User: The surface in question is a patch of helices and loops on cytochrome b-c1 complex subunit 7 from green plants, and the binder modelled over it is an antibody Fv.

Target: MSSFLQSLLDPKKSWLASLHMKALTTRLRKYGLRYDDLYDPYYDLDIKEALNRLPREIVDARNQRLKRAMDLSMKHEYLPEDLQKMQTPFRSYLQDMLALVKKERAEREALGALPLYQRTIP

Starting design: VH: QVQLVQSGAEVKKPGASVKVSCKASGYEFTFYAIHWVRQAPGQGLEWMGYINLVLDITKYAQNFQDRVTMTRDTSISTAYMELSRLRSDDTAVYYCARDMGLFPTFGILDYWGQGTTVTVSS VL: DIVMSQSPSSLSASVGDRVTITCKSSQSLYNSLGKINGLAWYQQKPGKSPKLLIYWASSLQSGVPDRFSGSGSGTDFTLTISSLQPEDFATYYCQQYYRGPTFGQGTKLEIK

This is the structural model for those sequences.
Amino acid sequence: MSSFLQSLLDPKKSWLASLHMKALTTRLRKYGLRYDDLYDPYYDLDIKEALNRLPREIVDARNQRLKRAMDLSMKHEYLPEDLQKMQTPFRSYLQDMLALVKKERAEREALGALPLYQRTIP
Amino acid sequence: QVQLVQSGAEVKKPGASVKVSCKASGYEFTFYAIHWVRQAPGQGLEWMGYINLVLDITKYAQNFQDRVTMTRDTSISTAYMELSRLRSDDTAVYYCARDMGLFPTFGILDYWGQGTTVTVSS
Amino acid sequence: DIVMSQSPSSLSASVGDRVTITCKSSQSLYNSLGKINGLAWYQQKPGKSPKLLIYWASSLQSGVPDRFSGSGSGTDFTLTISSLQPEDFATYYCQQYYRGPTFGQGTKLEIK
């Protein structure tokens, strides 16, 4: 995780990271997605817990964006360009809650509690 | 035009490590996750894990959690899988494969490398 | 872990035959959000890497002949080859991607 932040200080790696973010931003706008929408609750119990704690309106909006993106992908279509420009792909809604969930899990592990995610991922 | 080219065959002794490379071309490398899948002689396909280049996240199958490391070098569009403390039953063909897209379509492996044979013997 | 069970383990058939391979999952693969099933089918010829045939249970990958089709939902899935060609003799794998990818054990399709 910290490797991306460290790459911002390396001009060569920071340039490549900027190019990656431009390509990602373009694809997110085409499907009307946000960066935080890409986090998969089925692979990560911390994501599942964070989503369970967020306000219902935020989760409902996430699900509506995912439904629209899946529909567009199945039809091999993109959002109209005027709607693509209106997207805010990096407007975060998950990161603060995810950080809190991870901090709480780390505190439990320091006290010897069994990590919950070991019970559900093969 | 999408192509994944893997490093050549390796012969190793038990207890050693192996690092297999996977060089991608013909697409935006950092936008797609890379999975690693192995196949022992005469056996089926066994998923080892993935590296998500967008989120800078790795996930490993439980059986490999303590022995596998997946990394990347985005400057040369190359992913790596390193397996340590090799045993004779690690003899297999190791494949890299591209994940087709963004959540919720994660896990569909649309392009595969040619495979790298790793033989572990005394 | 979602266990994938394929049937049959091996199968002999002649060119021109219709072939059906089944795959059962230990849990439903249906994603109501996208109305899709997290199931893919792969073909692997000896000495070659696997090739994606079908994704979302029934969507045909680009470049795959339309004699291949997929069907099913939930826990029961089927790959059908409507008229076998010589190049179709291979091993076929189903794969779920609903929760951490796992593969079926494979179905070897041989020349009768």

How are the variants compared?

Advisor: Each effect is judged from a predicted interface, so structures and outcomes alike are computed, not measured. Every round is compared with the baseline, the best design so far. HC and LC mark the binder's heavy and light chains, each numbered sequentially.

User: What does HC L53P do in CDR-H2?

Advisor: The starting design has no reliable placement on the target, so the leucine's partners are unknown. The substitution is predicted to weaken binding and is dropped. Proline may strain the loop, but the pose stays too uncertain to tell.

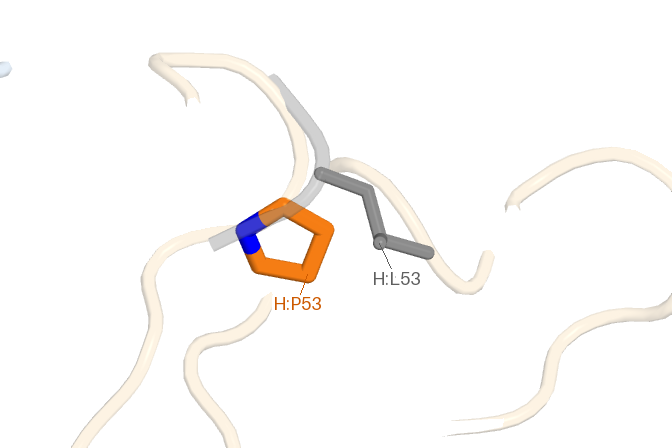
HC L53P has no target residue near enough to draw; close-ups show old side chains in gray, new ones in orange and target residues in blue. Throughout, dashed lines are the polar contacts of just the one model drawn; some don't hold up in repeat predictions, and the text doesn't count them.

User: And HC V54L, next door?

Advisor: The valine's contacts are equally uncertain. This variant underperforms in silico, still without a dependable pose. Leucine lacks valine's branch beside the backbone, which this loop may prefer.

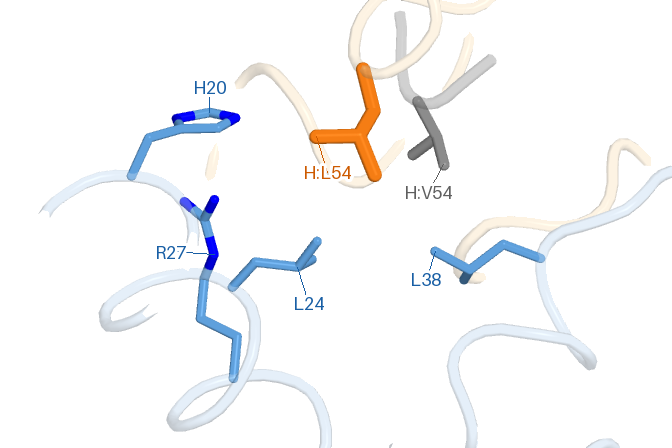
HC V54L with target H20, L24, R27 and L38, the old binder overlaid on the new pose.

User: What about HC F103K in CDR-H3?

Advisor: The phenylalanine has no assignable partners either. The lysine version is expected to be a weaker binder. It trades an aromatic ring for a charge, but no trustworthy contacts explain the result.

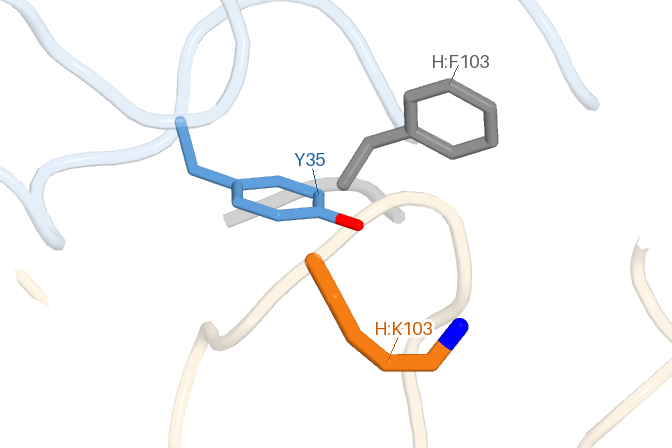
HC F103K with target Y35, the old binder overlaid on the new pose.

User: How does HC D56Y fare in CDR-H2?

Advisor: What the aspartate touches is unknown. Tyrosine underperforms in silico, so the start remains the baseline. The placement is again unresolved, leaving the cause open.

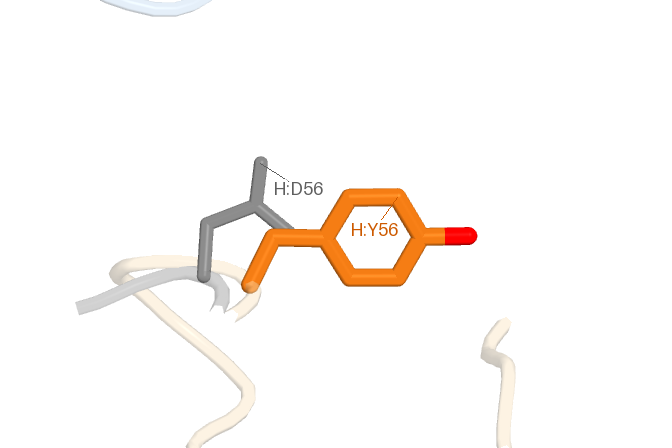
HC D56Y, the old binder overlaid on the new pose, with no target residue near enough to draw.

User: What happens with HC F31L in CDR-H1?

Advisor: This phenylalanine cannot be placed against the target with confidence. Leucine is predicted to strengthen binding greatly and enters the baseline. The complex now has a defined pose, with the leucine against target A23, L24 and R27. A smaller nonpolar side chain probably fits this helical face where a rigid ring does not.

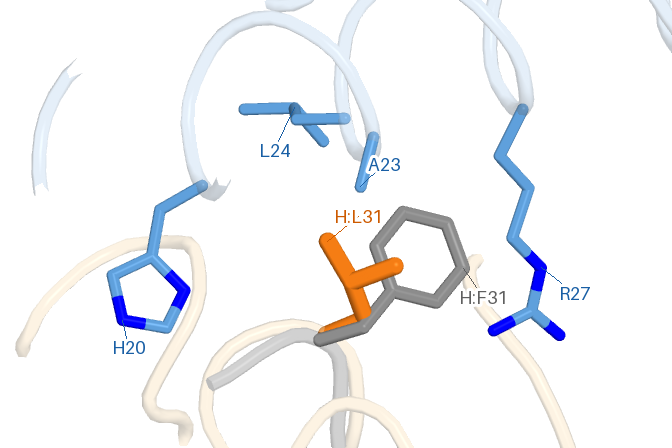
HC F31L with target H20, A23, L24 and R27.

User: Suppose a round combines HC V54L/LC L33F.

Advisor: HC V54 now rests against target L24, Y35 and L38, and its backbone hydrogen-bonds to Y35. LC L33, in CDR-L1, meets target N63. The pair is expected to be a much weaker binder and is discarded. The pose becomes uncertain again. Either side chain might crowd its site; HC V54L also does poorly alone, but their shares here cannot be separated.

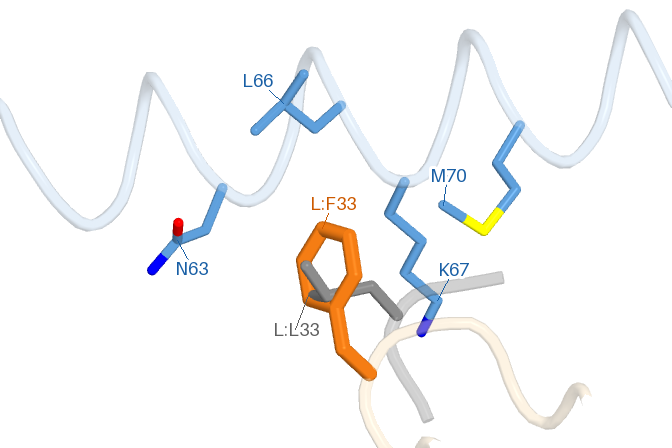
LC L33F with target N63, L66, K67 and M70.

User: What about HC F106R in CDR-H3?

Advisor: The phenylalanine makes no consistent target contact. Arginine outperforms it in silico and is kept. It hydrogen-bonds to the backbone of target L38 and lies against D40, while its own backbone bonds to target Y43. HC P104 shifts from target L38 and D40 to M70. A long, positive hydrogen-bond donor likely suits this acidic stretch.

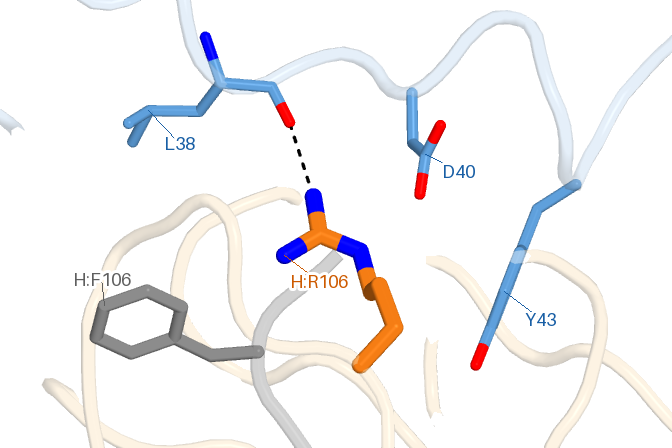
HC F106R with target L38, D40 and Y43.

User: And LC G34F in CDR-L1?

Advisor: The glycine only grazes target M70 and M74. With phenylalanine, the design is expected to be a stronger binder and becomes the baseline. The ring settles on target L66 and M70, plausibly covering nonpolar surface that glycine leaves bare. LC W56 also moves from target S73 to M70, though HC T30 loses a hydrogen bond to target H20.

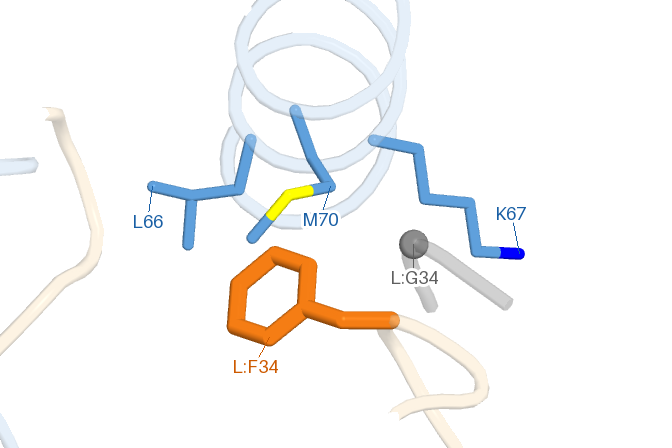
LC G34F with target L66, K67 and M70.

User: What does HC L55F do in CDR-H2?

Advisor: The leucine nestles against target Y35, L38 and Y39. Phenylalanine is predicted to weaken binding sharply, so leucine stays. The ring reaches the same residues, but HC I57 loses target Y39 and HC R106 loses its packing against target D40. Its rigid bulk may push these neighbors out of position.

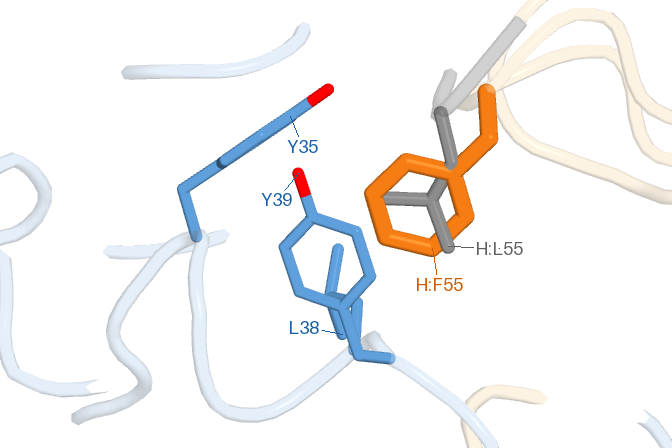
HC L55F with target Y35, L38 and Y39.

User: How about LC I36V/G100L?

Advisor: LC I36, in CDR-L1, leans on target M70, while LC G100, in CDR-L3, has no lasting partner. The combination outperforms the baseline in silico, and both substitutions carry forward. Valine only brushes target M70, but leucine reaches target Y43. HC R106 gains packing there too, and LC R99 meets target Y42. Better coverage of these tyrosines may explain the gain, though neither substitution is tested alone.

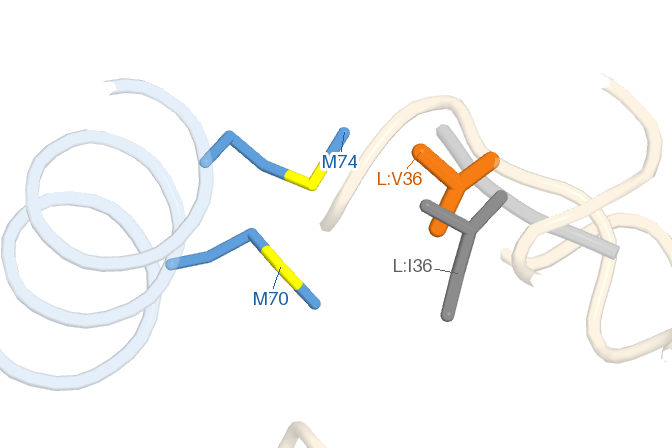
LC I36V with target M70 and M74.

User: What comes of HC L31H?

Advisor: The leucine sits against target A23, L24 and R27. The histidine variant is expected to be a weaker binder and is set aside. It retains target A23 and R27, adding a hydrogen bond from its backbone to R27, but loses L24. Like the starting phenylalanine, its flat ring probably fits less well than leucine, and its polarity may add a cost.

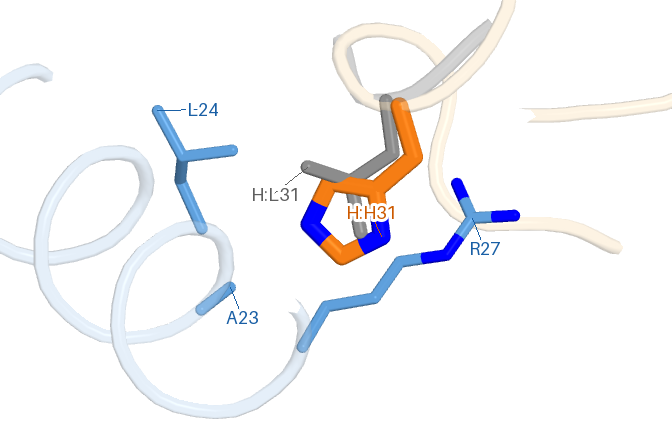
HC L31H with target A23, L24 and R27.

User: And HC V54I?

Advisor: In this baseline, valine touches target L24 and bonds through its backbone to target Y35. Isoleucine performs about the same in silico, so valine remains. It keeps those contacts and adds packing against target Y35 and L38, without evident benefit. Unlike leucine, both residues branch at the beta carbon, which suggests that shape matters here.

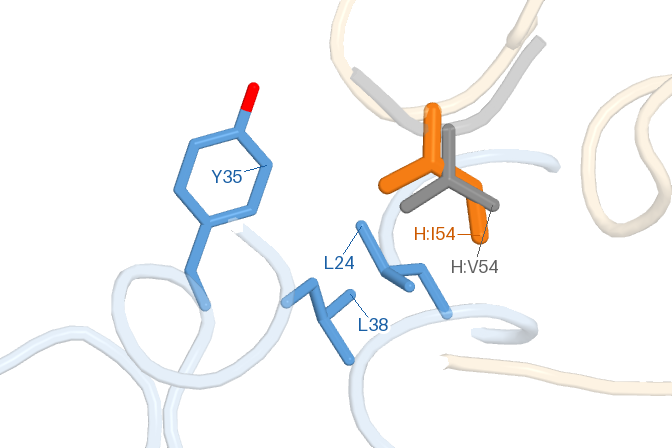
HC V54I with target L24, Y35 and L38.

User: What about LC L33I?

Advisor: The leucine lies along target N63 and K67. Predicted binding is essentially unchanged, and the baseline stands. Isoleucine keeps only target K67, so the N63 contact may be dispensable.

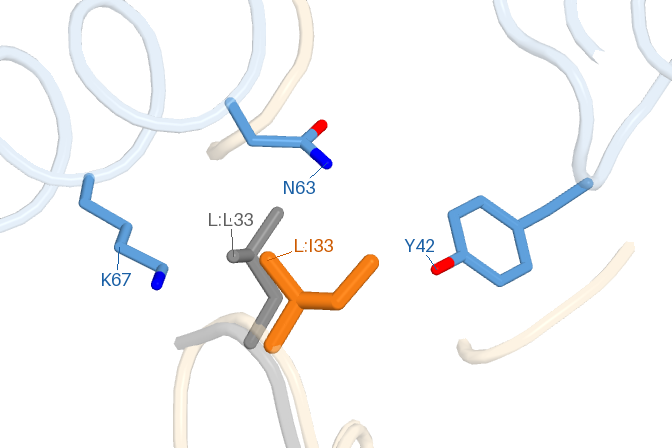
LC L33I with target Y42, N63 and K67.

User: How does a round with HC L55K/LC N31R go?

Advisor: HC L55 contacts target Y35, L38 and Y39, while LC N31, in CDR-L1, skims target Y42. Together the substitutions are predicted to weaken binding, and neither is kept. Lysine retains the leucine's partners and hydrogen-bonds to the backbone of target L38, and arginine rests on target Y42. However, HC F103 loses target D40 and L66, and HC P104 loses target M70. Those CDR-H3 losses may outweigh the gains, with either substitution potentially responsible.

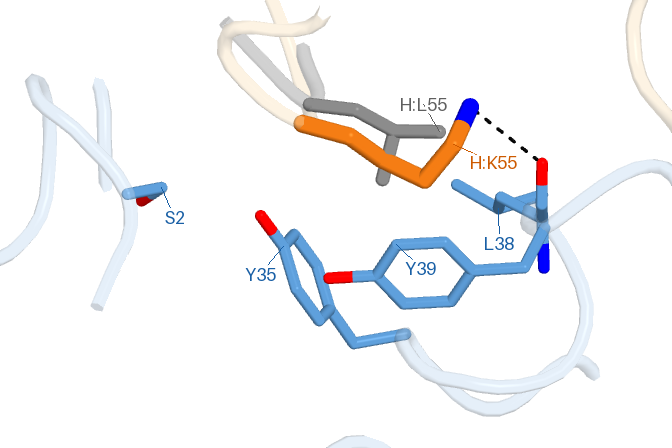
HC L55K with target S2, Y35, L38 and Y39.

User: What does HC T105P do in CDR-H3?

Advisor: The threonine lightly touches target M70 and S73. The proline version is expected to bind about equally well and is not adopted. Proline just grazes target M70. HC F103 trades target L38 and D40 for L33, A69 and M70, while HC P104 loses target M70, so the rearrangements appear to cancel.

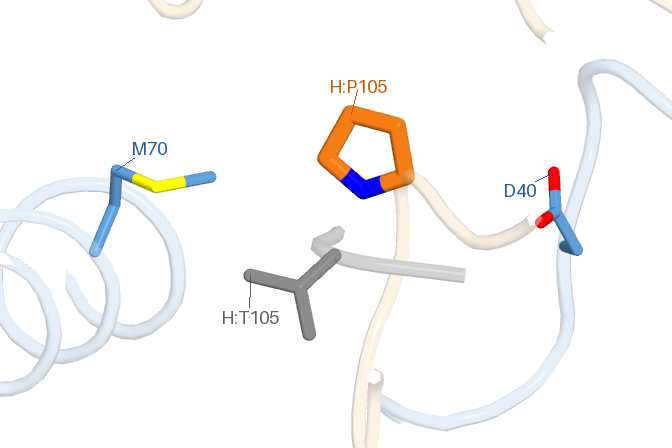
HC T105P with target D40 and M70, the old binder overlaid on the new pose.

User: And HC L55R?

Advisor: The leucine's partners are still target Y35, L38 and Y39. Arginine roughly ties in silico, leaving the baseline unchanged. It holds only target Y39, which HC I57 loses, and HC K59 exchanges packing against target D44 for a hydrogen bond to the backbone of target Y43. A flexible chain seems easier to accommodate than a ring here, and positive charge at this position is unlikely by itself to explain the lysine round.

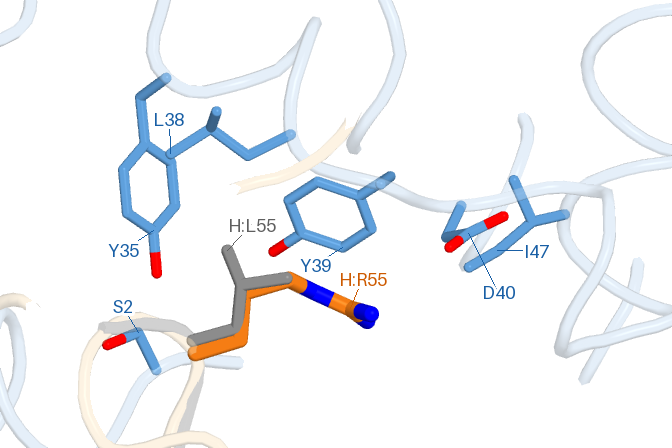
HC L55R with target S2, Y35, L38, Y39, D40 and I47.

User: What about HC Y50P in CDR-H2?

Advisor: The tyrosine presses against target Y43. Proline underperforms in silico and is dropped. It scarcely reaches that residue, HC K59 loses its salt bridge to target D44, and HC L102 loses target L38. New contacts elsewhere, including a hydrogen bond from HC E28 to target H20, apparently cannot offset the missing ring and possible backbone distortion.

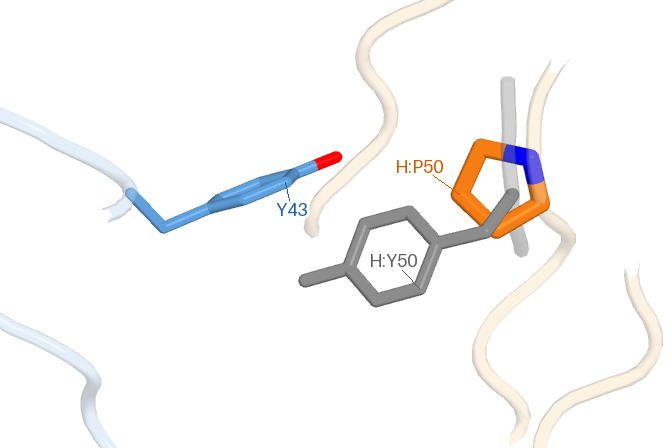
HC Y50P with target Y43.

User: Which design comes out best overall?

Advisor: The one carrying HC F31L/F106R and LC G34F/I36V/G100L. It is expected to be a much stronger binder than the start, and its interface is confidently predicted.

Final design: VH: QVQLVQSGAEVKKPGASVKVSCKASGYEFTLYAIHWVRQAPGQGLEWMGYINLVLDITKYAQNFQDRVTMTRDTSISTAYMELSRLRSDDTAVYYCARDMGLFPTRGILDYWGQGTTVTVSS VL: DIVMSQSPSSLSASVGDRVTITCKSSQSLYNSLFKVNGLAWYQQKPGKSPKLLIYWASSLQSGVPDRFSGSGSGTDFTLTISSLQPEDFATYYCQQYYRLPTFGQGTKLEIK

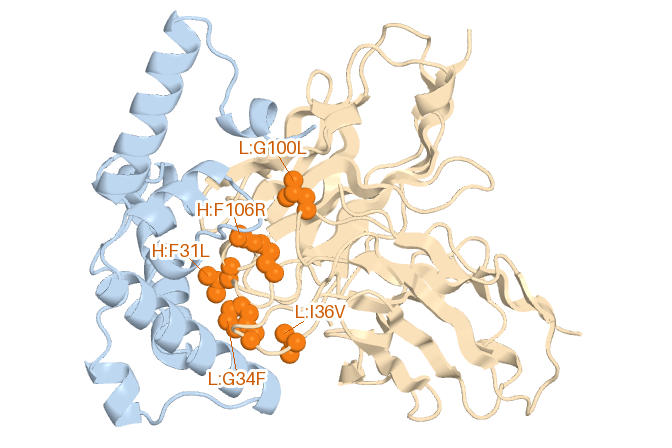
The whole final complex, with the target pale blue, the binder pale orange and side chains that differ from the start as orange spheres.

User: So what does this target want from a binder?

Advisor: On the helices, the predictions favor well-fitted nonpolar side chains: leucine at HC 31 against target A23, L24 and R27, valine or isoleucine at HC 54 beside target L24, and phenylalanine at LC 34 over target L66, K67 and M70.

Along the target's acidic, tyrosine-rich loop, they favor positive charge combined with packing. HC R106 and HC K59 form modelled salt bridges to target D40 and D44 respectively, while HC Y50 and LC L100 cover target Y43. Support for LC L100 comes only in combination with LC V36.

They disfavor rings at HC 31 and HC 55, leucine at HC 54, proline at HC 50 and HC 53 and, in the starting design, tyrosine at HC 56 and lysine at HC 103. Extra contacts alone do not ensure better predicted binding, so each substitution is best judged along with what its neighbors gain or lose.